Designing a nanobody against a bacterial Rap1a immunity protein domain-containing protein

The target, a bacterial Rap1a immunity protein domain-containing protein: MKRILAAVVIIMACASNSGAEETFKTVSLSSYLESRDNGGASFELIKSFVNGVADGYSWANIDTEGTWGKQFFCPPEHLAVSRDDYLDILDEYIKRNKGWLADDTPIQPIMIKSLIDEFPCKR

The starting nanobody, numbered sequentially along its chain: QVQLVESGGGLVQAGGTLKLSCAASGSISGINAMAWYRQAPGKQRELVASIISYGFITYADSVKGRFTISKDNAENTLYLRMNSLKPEDTAVYYCKAGQEIGGEDYDYWGQGTQVTVSS

Predicted complex (target, then binder):
Amino acid sequence: MKRILAAVVIIMACASNSGAEETFKTVSLSSYLESRDNGGASFELIKSFVNGVADGYSWANIDTEGTWGKQFFCPPEHLAVSRDDYLDILDEYIKRNKGWLADDTPIQPIMIKSLIDEFPCKR
Amino acid sequence: QVQLVESGGGLVQAGGTLKLSCAASGSISGINAMAWYRQAPGKQRELVASIISYGFITYADSVKGRFTISKDNAENTLYLRMNSLKPEDTAVYYCKAGQEIGGEDYDYWGQGTQVTVSS
């Protein structure tokens, strides 16, 4: 509870509409990595968020395939991708691109690129 | 085997604009990432902007909305257009390229170009 509230406060402070007109930040690369290194209940919340992002992309991928015959990424037809698999895909992408990703990059575009990199579509 | 040559630095007044170039030459096949870094006096070198595989572009928060990274693939040249320059943008700017050959990753750095922003 208290750790959850602290994480929410940090996110809300980063997302404040202070007239700086900065696009509010959700979970950033640096926030993800820090929470992963710290572990505990705050990281469980971050994992749930990241898995929700990956699930959203996966369902969008299914919908666009069914609607327009096109996919953003092409997993094998019989592969079941678990919560831990999404995190592994994300973590490997971050590791491979160390030094090329700005610390305040939102995790959402990193996740979709990691899925595309792991499951490239033919042509 | 890759050479990176930066140009376009100089002295500019606050609020001004500069365009940096980084020409890549040599054995450039397999370059899949390019970036601009900068190092101000007494500070660590920091990532400013990058372009990596599939056109994924990232910017440091301090330059978002003011700087634009781009690449001309026909000329193998990386650009950084810097608008609304501030004195805190004063630094040596370095081009970096990443190359993958046979599953191995190689990094290359340019010599750097000085950018000085006066108030």

Every structure and outcome here comes from computer prediction, with nothing measured in a laboratory.

What happens when the nanobody's CDR2 takes the change Ile52Ala? The modelled interface deteriorates sharply. Ile52 rests against the target's Asn97 and Trp100, whereas the mutant cannot be placed reliably on the target. Alanine's single methyl group probably leaves too much space beside the tryptophan.

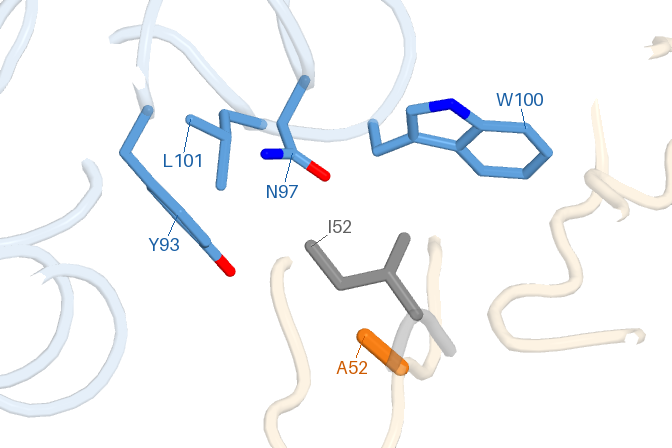
Ile52Ala near the target's Asn97 and Trp100, with the old side chain gray, the new one orange and target residues blue. Each close-up shows one of several predicted models, with close polar atoms joined by dashes; the text follows the consensus of the predictions, so the two can differ.

How does Thr58Arg, further along CDR2, fare? The calculation strongly disfavors it. Thr58 hydrogen-bonds to the backbone of the target's Ala102, and with arginine no dependable complex emerges. A long, charged side chain may not fit where a short hydroxyl-bearing one meets the target's main chain.

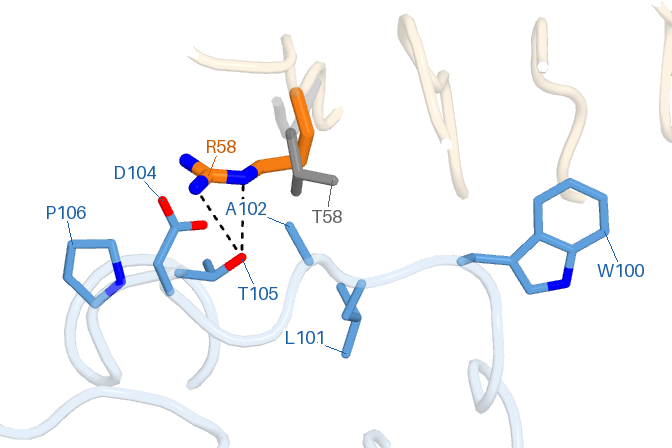
Thr58Arg with the target's Ala102, Asp104 and Thr105.

What about Phe56Tyr, which adds a hydroxyl to a CDR2 ring? The modelled interface becomes much poorer. Phe56 lies against the target's Leu101, Pro109, Ile110 and Lys113, while the mutant's placement is uncertain. This largely nonpolar patch may offer a hydroxyl neither room nor a partner.

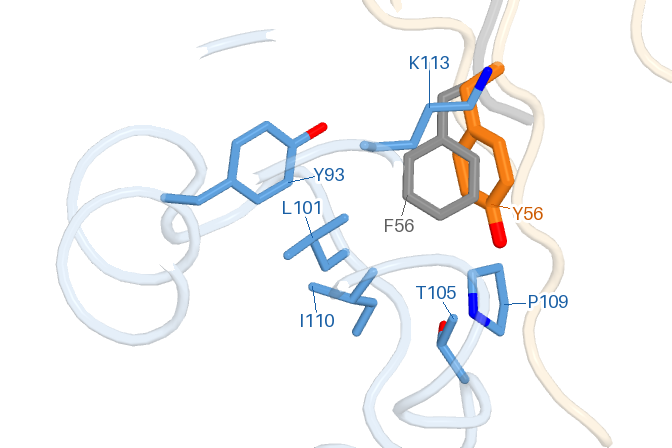
Phe56Tyr, laid onto the earlier design's pose, among the target's Leu101, Pro109, Ile110 and Lys113.

Does proline suit CDR2, in the mutant Ile52Pro? It is heavily disfavored, and no trustworthy arrangement replaces isoleucine's contacts with the target's Asn97 and Trp100. Proline reaches less far and constrains the backbone, either of which could disturb that fit.

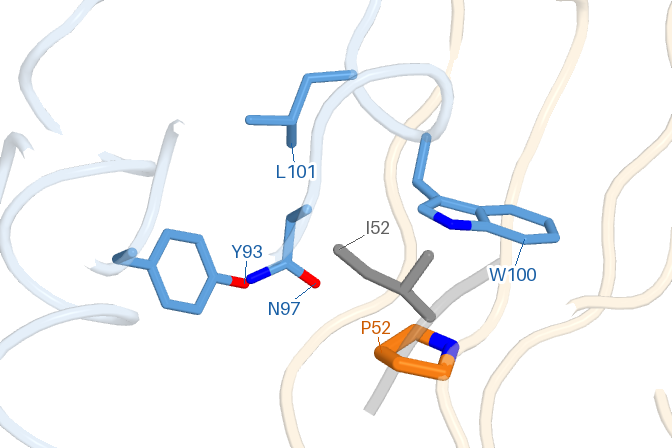
Ile52Pro beside the target's Asn97 and Trp100.

And an aromatic ring at the same site, Ile52Tyr? The modelled interface deteriorates badly, leaving no reliable pose. Tyrosine may be too bulky for the space isoleucine fills beside the target's Asn97 and Trp100.

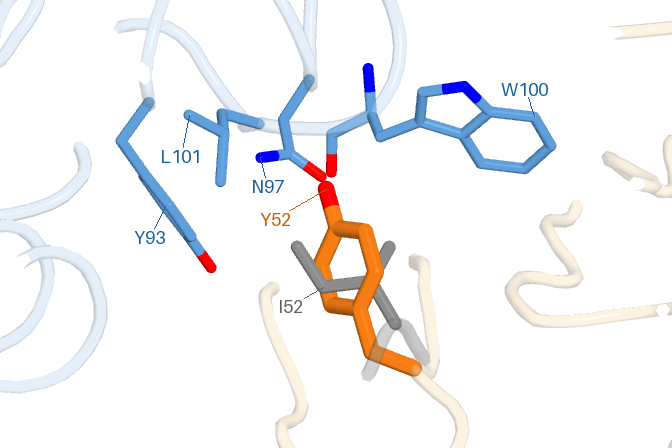
Ile52Tyr, overlaid on the earlier design's pose, near the target's Asn97 and Trp100.

What comes of Ala35Leu/Phe56Trp, which enlarges side chains in CDR1 and CDR2? The pair is strongly disfavored. Ala35 touches the target's Trp100 and Phe56 fills the patch around its Ile110, but the mutant has no credible placement. Crowding at either site is plausible, and neither change can be singled out.

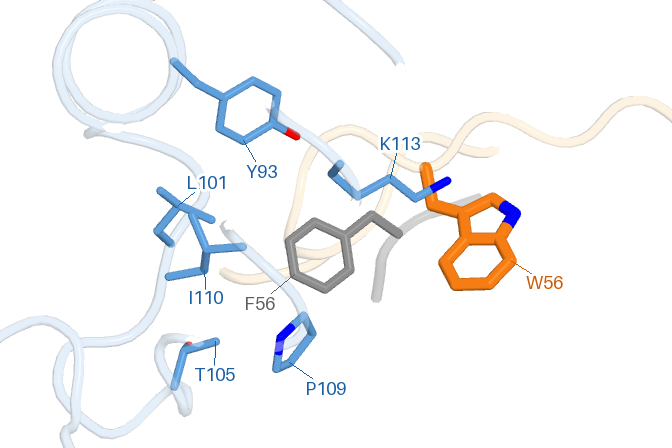
Phe56Trp among the target's Leu101, Pro109, Ile110 and Lys113.

How does the calculation treat Lys96Ile, at the base of CDR3? It disfavors the mutant by a wide margin. The nanobody's Lys96 lies against the target's Trp100, and with isoleucine the complex is uncertain. Lysine's flexible chain can run along an aromatic ring in a way that a shorter, branched one perhaps cannot.

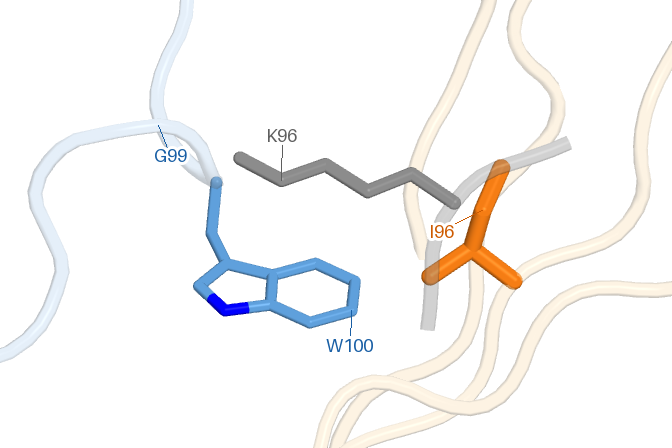
Lys96Ile beside the target's Gly99 and Trp100.

What if a CDR2 side chain is swapped for its isomer, Ile52Leu? The modelled interface improves greatly, and this mutant replaces the starting design as the current lead. Leucine keeps the contacts with the target's Asn97 and Trp100 and adds its Leu101, while the nanobody's Tyr54 now reaches the target's Asp117. Given the alanine, proline and tyrosine results, the site seems to need a medium-sized aliphatic group, best branched one carbon further out than isoleucine.

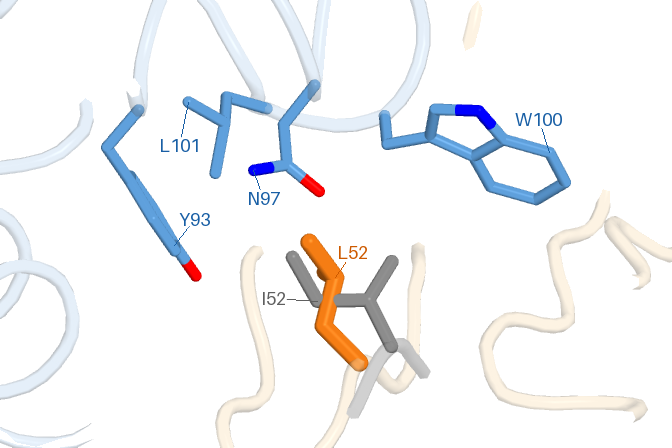
Ile52Leu with the target's Asn97, Trp100 and Leu101.

With Leu52 in place, what does Ser50Thr/Tyr59Phe do in CDR2? It is heavily disfavored and yields no dependable pose. In the current lead, Ser50 hydrogen-bonds to the backbone of the target's Trp100, while Tyr59 only grazes its Ala102. Threonine's extra methyl could crowd that bond, though the loss of tyrosine's hydroxyl may also matter.

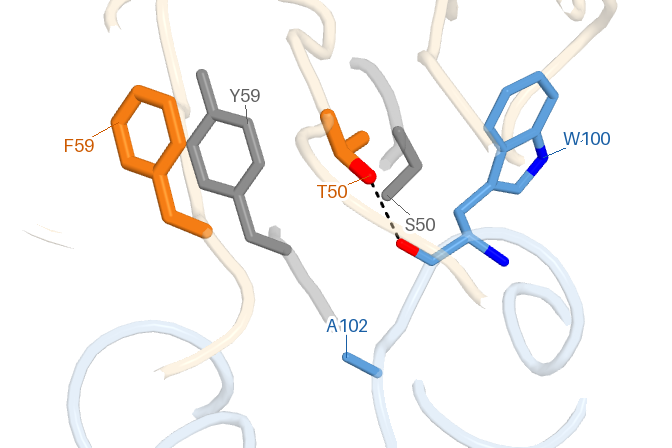
Ser50Thr/Tyr59Phe with the target's Trp100 and Ala102.

How about Ser53Pro/Glu104Arg, in CDR2 and CDR3? The calculation favors the pair, which joins the current lead. Neither position makes steady contact with the target before or after, so contacts do not explain the gain. A stiffer loop or altered charge might contribute, but the credit cannot be divided.

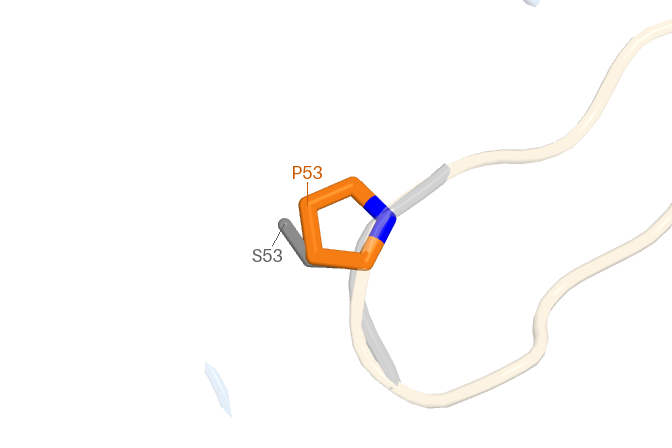
Ser53Pro, with no target residue close enough to be drawn.

What follows from Gly98Lys in CDR3? The modelled interface is about as good as before, and the current lead stands. Glycine just brushes the target's Trp100, whereas lysine lies against it and hydrogen-bonds to its Asn97. The nanobody's Thr58 also gains contact with the target's Leu101 and a hydrogen bond to its Thr105. Extra contacts alone evidently do not guarantee an improvement.

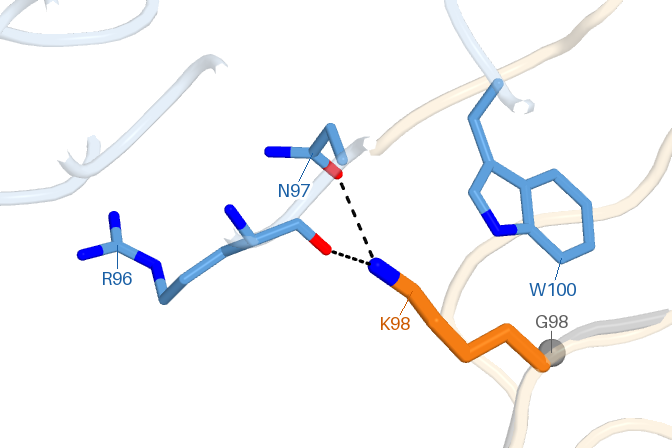
Gly98Lys near the target's Arg96, Asn97 and Trp100.

How does CDR2 respond to Ser50Tyr/Thr58Ser? The modelled interface deteriorates severely. Ser50 and Thr58 hydrogen-bond to the target's backbone at Trp100 and Ala102 respectively, and the mutant cannot be positioned with confidence. A large ring in place of serine is the likelier obstacle, although neither change is tested alone.

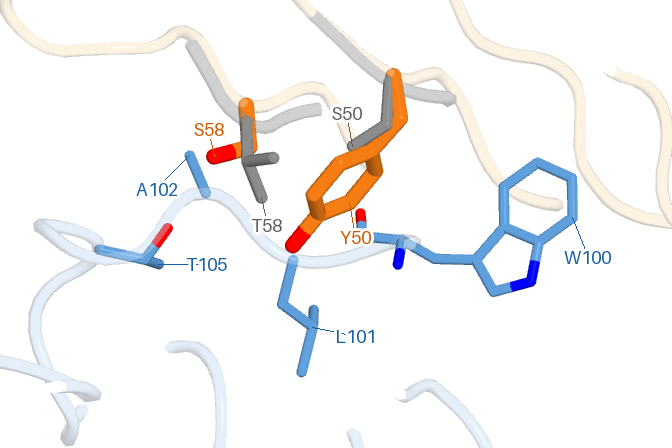
Ser50Tyr/Thr58Ser, laid onto the earlier design's pose, with the target's Trp100, Ala102 and Thr105.

What results when two CDR2 rings become aliphatic, in Tyr54Val/Phe56Leu? The calculation strongly disfavors the mutant and finds no reliable complex. Tyr54 covers the target's Ile116 and Asp117, and its backbone hydrogen-bonds to the target's Lys113. Phe56 spans the neighboring patch, which in the current lead includes the target's Thr105. The smaller side chains probably cover too little of this surface.

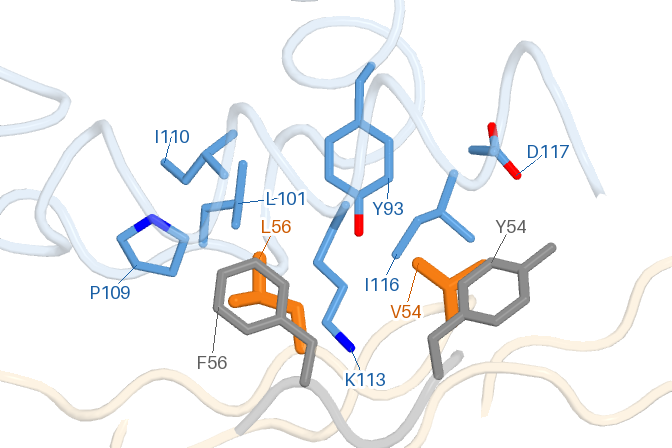
Tyr54Val/Phe56Leu with the target's Leu101, Ile110, Lys113, Ile116 and Asp117.

And Phe56Leu/Arg104Glu, which keeps Tyr54 and restores the original CDR3 glutamate? The modelled interface is again far poorer. Leu56 still touches the target's Pro109 and Lys113 but loses its Leu101, Thr105 and Ile110. The nanobody's Thr58 gains contact with Leu101, and its Lys64 forms a salt bridge with the target's Asp104, without making up the deficit. The nanobody's position 104 has no steady target contact either way, so the lost ring is the clearer suspect, though the charge reversal may contribute.

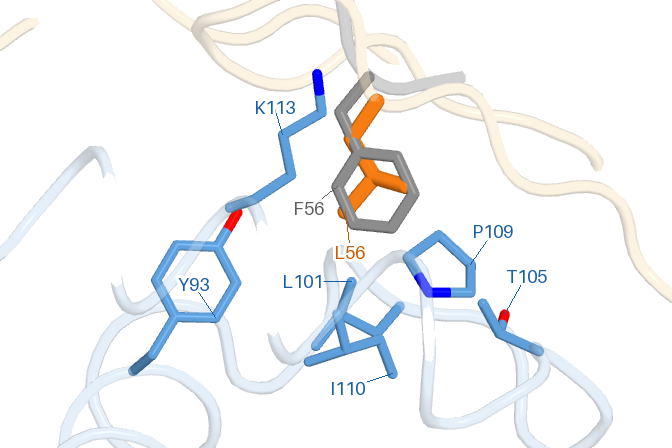
Phe56Leu among the target's Leu101, Thr105, Pro109, Ile110 and Lys113.

What is the effect of Thr58Ser/Asp107Glu, conservative changes in CDR2 and CDR3? They are disfavored, and the current lead is kept. Ser58 retains the hydrogen bond to the backbone of the target's Ala102 and adds one to its Thr105. The nanobody's residue 107 only skims the target's Trp100 in either form. These contacts do not account for the decline.

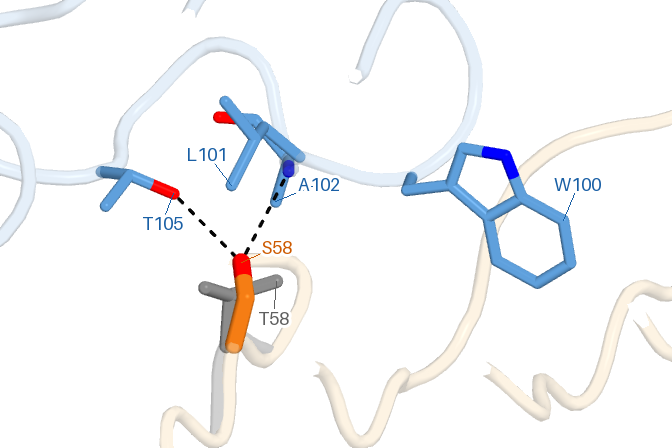
Thr58Ser with the target's Leu101, Ala102 and Thr105.

What does Ala33Lys do in CDR1? The modelled interface improves, and the change is carried forward. Alanine touches only the target's Trp100. Lysine keeps that contact and hydrogen-bonds to the target's Asn97 and the backbone of its Arg96. Its carbon chain appears suited to the ring and its amino group to the oxygens beyond. Since Gly98Lys also reaches Asn97 without benefit, the backbone bond or the angle of approach may be what counts.

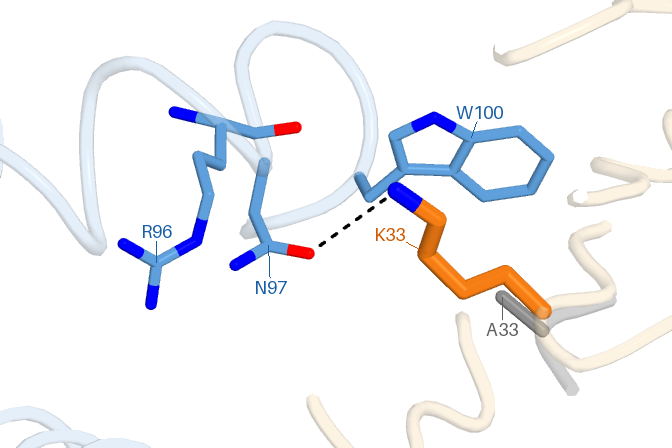
Ala33Lys with the target's Arg96, Asn97 and Trp100.

The best design overall carries Ala33Lys/Ile52Leu/Ser53Pro/Glu104Arg. Its interface is confidently predicted, and the calculation favors it far above the start.

Its sequence is: QVQLVESGGGLVQAGGTLKLSCAASGSISGINKMAWYRQAPGKQRELVASILPYGFITYADSVKGRFTISKDNAENTLYLRMNSLKPEDTAVYYCKAGQEIGGRDYDYWGQGTQVTVSS

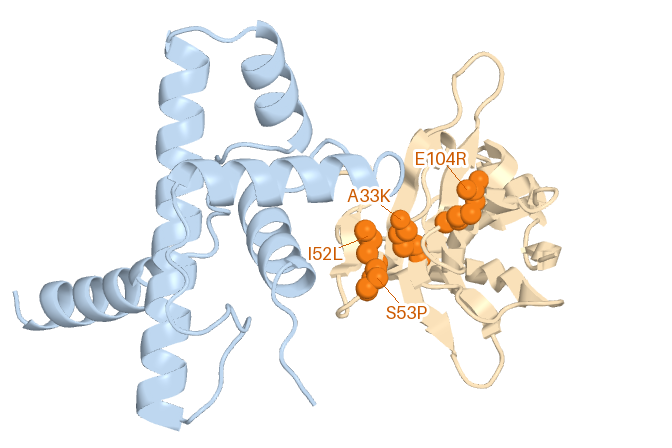
The whole final complex, with the target pale blue, the nanobody pale orange and the side chains that differ from the start as orange spheres.

The predictions favor a binder that closely surrounds the target's Trp100. The nanobody does this with Ala35, Leu47, Leu52 and the carbon chains of Lys33 and Lys96. Leucine is the best residue tried at position 52, and lysine at 33 adds hydrogen bonds at the edge of the site. Tyr37, Ser50 and Thr58 hydrogen-bond to the target's backbone at Gly99, Trp100 and Ala102, while Asp61 meets the target's Asp104 through a backbone hydrogen bond despite their like charges. Alongside, Phe56 covers the target's Tyr93, Leu101, Thr105, Pro109, Ile110 and Lys113, and Tyr54 extends onto its Ile116 and Asp117. Pro53 and Arg104 are favored as a pair, without steady target contact.

The predictions disfavor alanine, proline or tyrosine at the nanobody's position 52, arginine at 58 and isoleucine at 96. Every mutant that replaces Phe56 or enlarges Ala35 or Ser50 also fares poorly, though most carry a second change. Overall, they favor keeping the phenylalanine and the small hydroxyl-bearing side chains, and matching shapes closely around the target's tryptophan.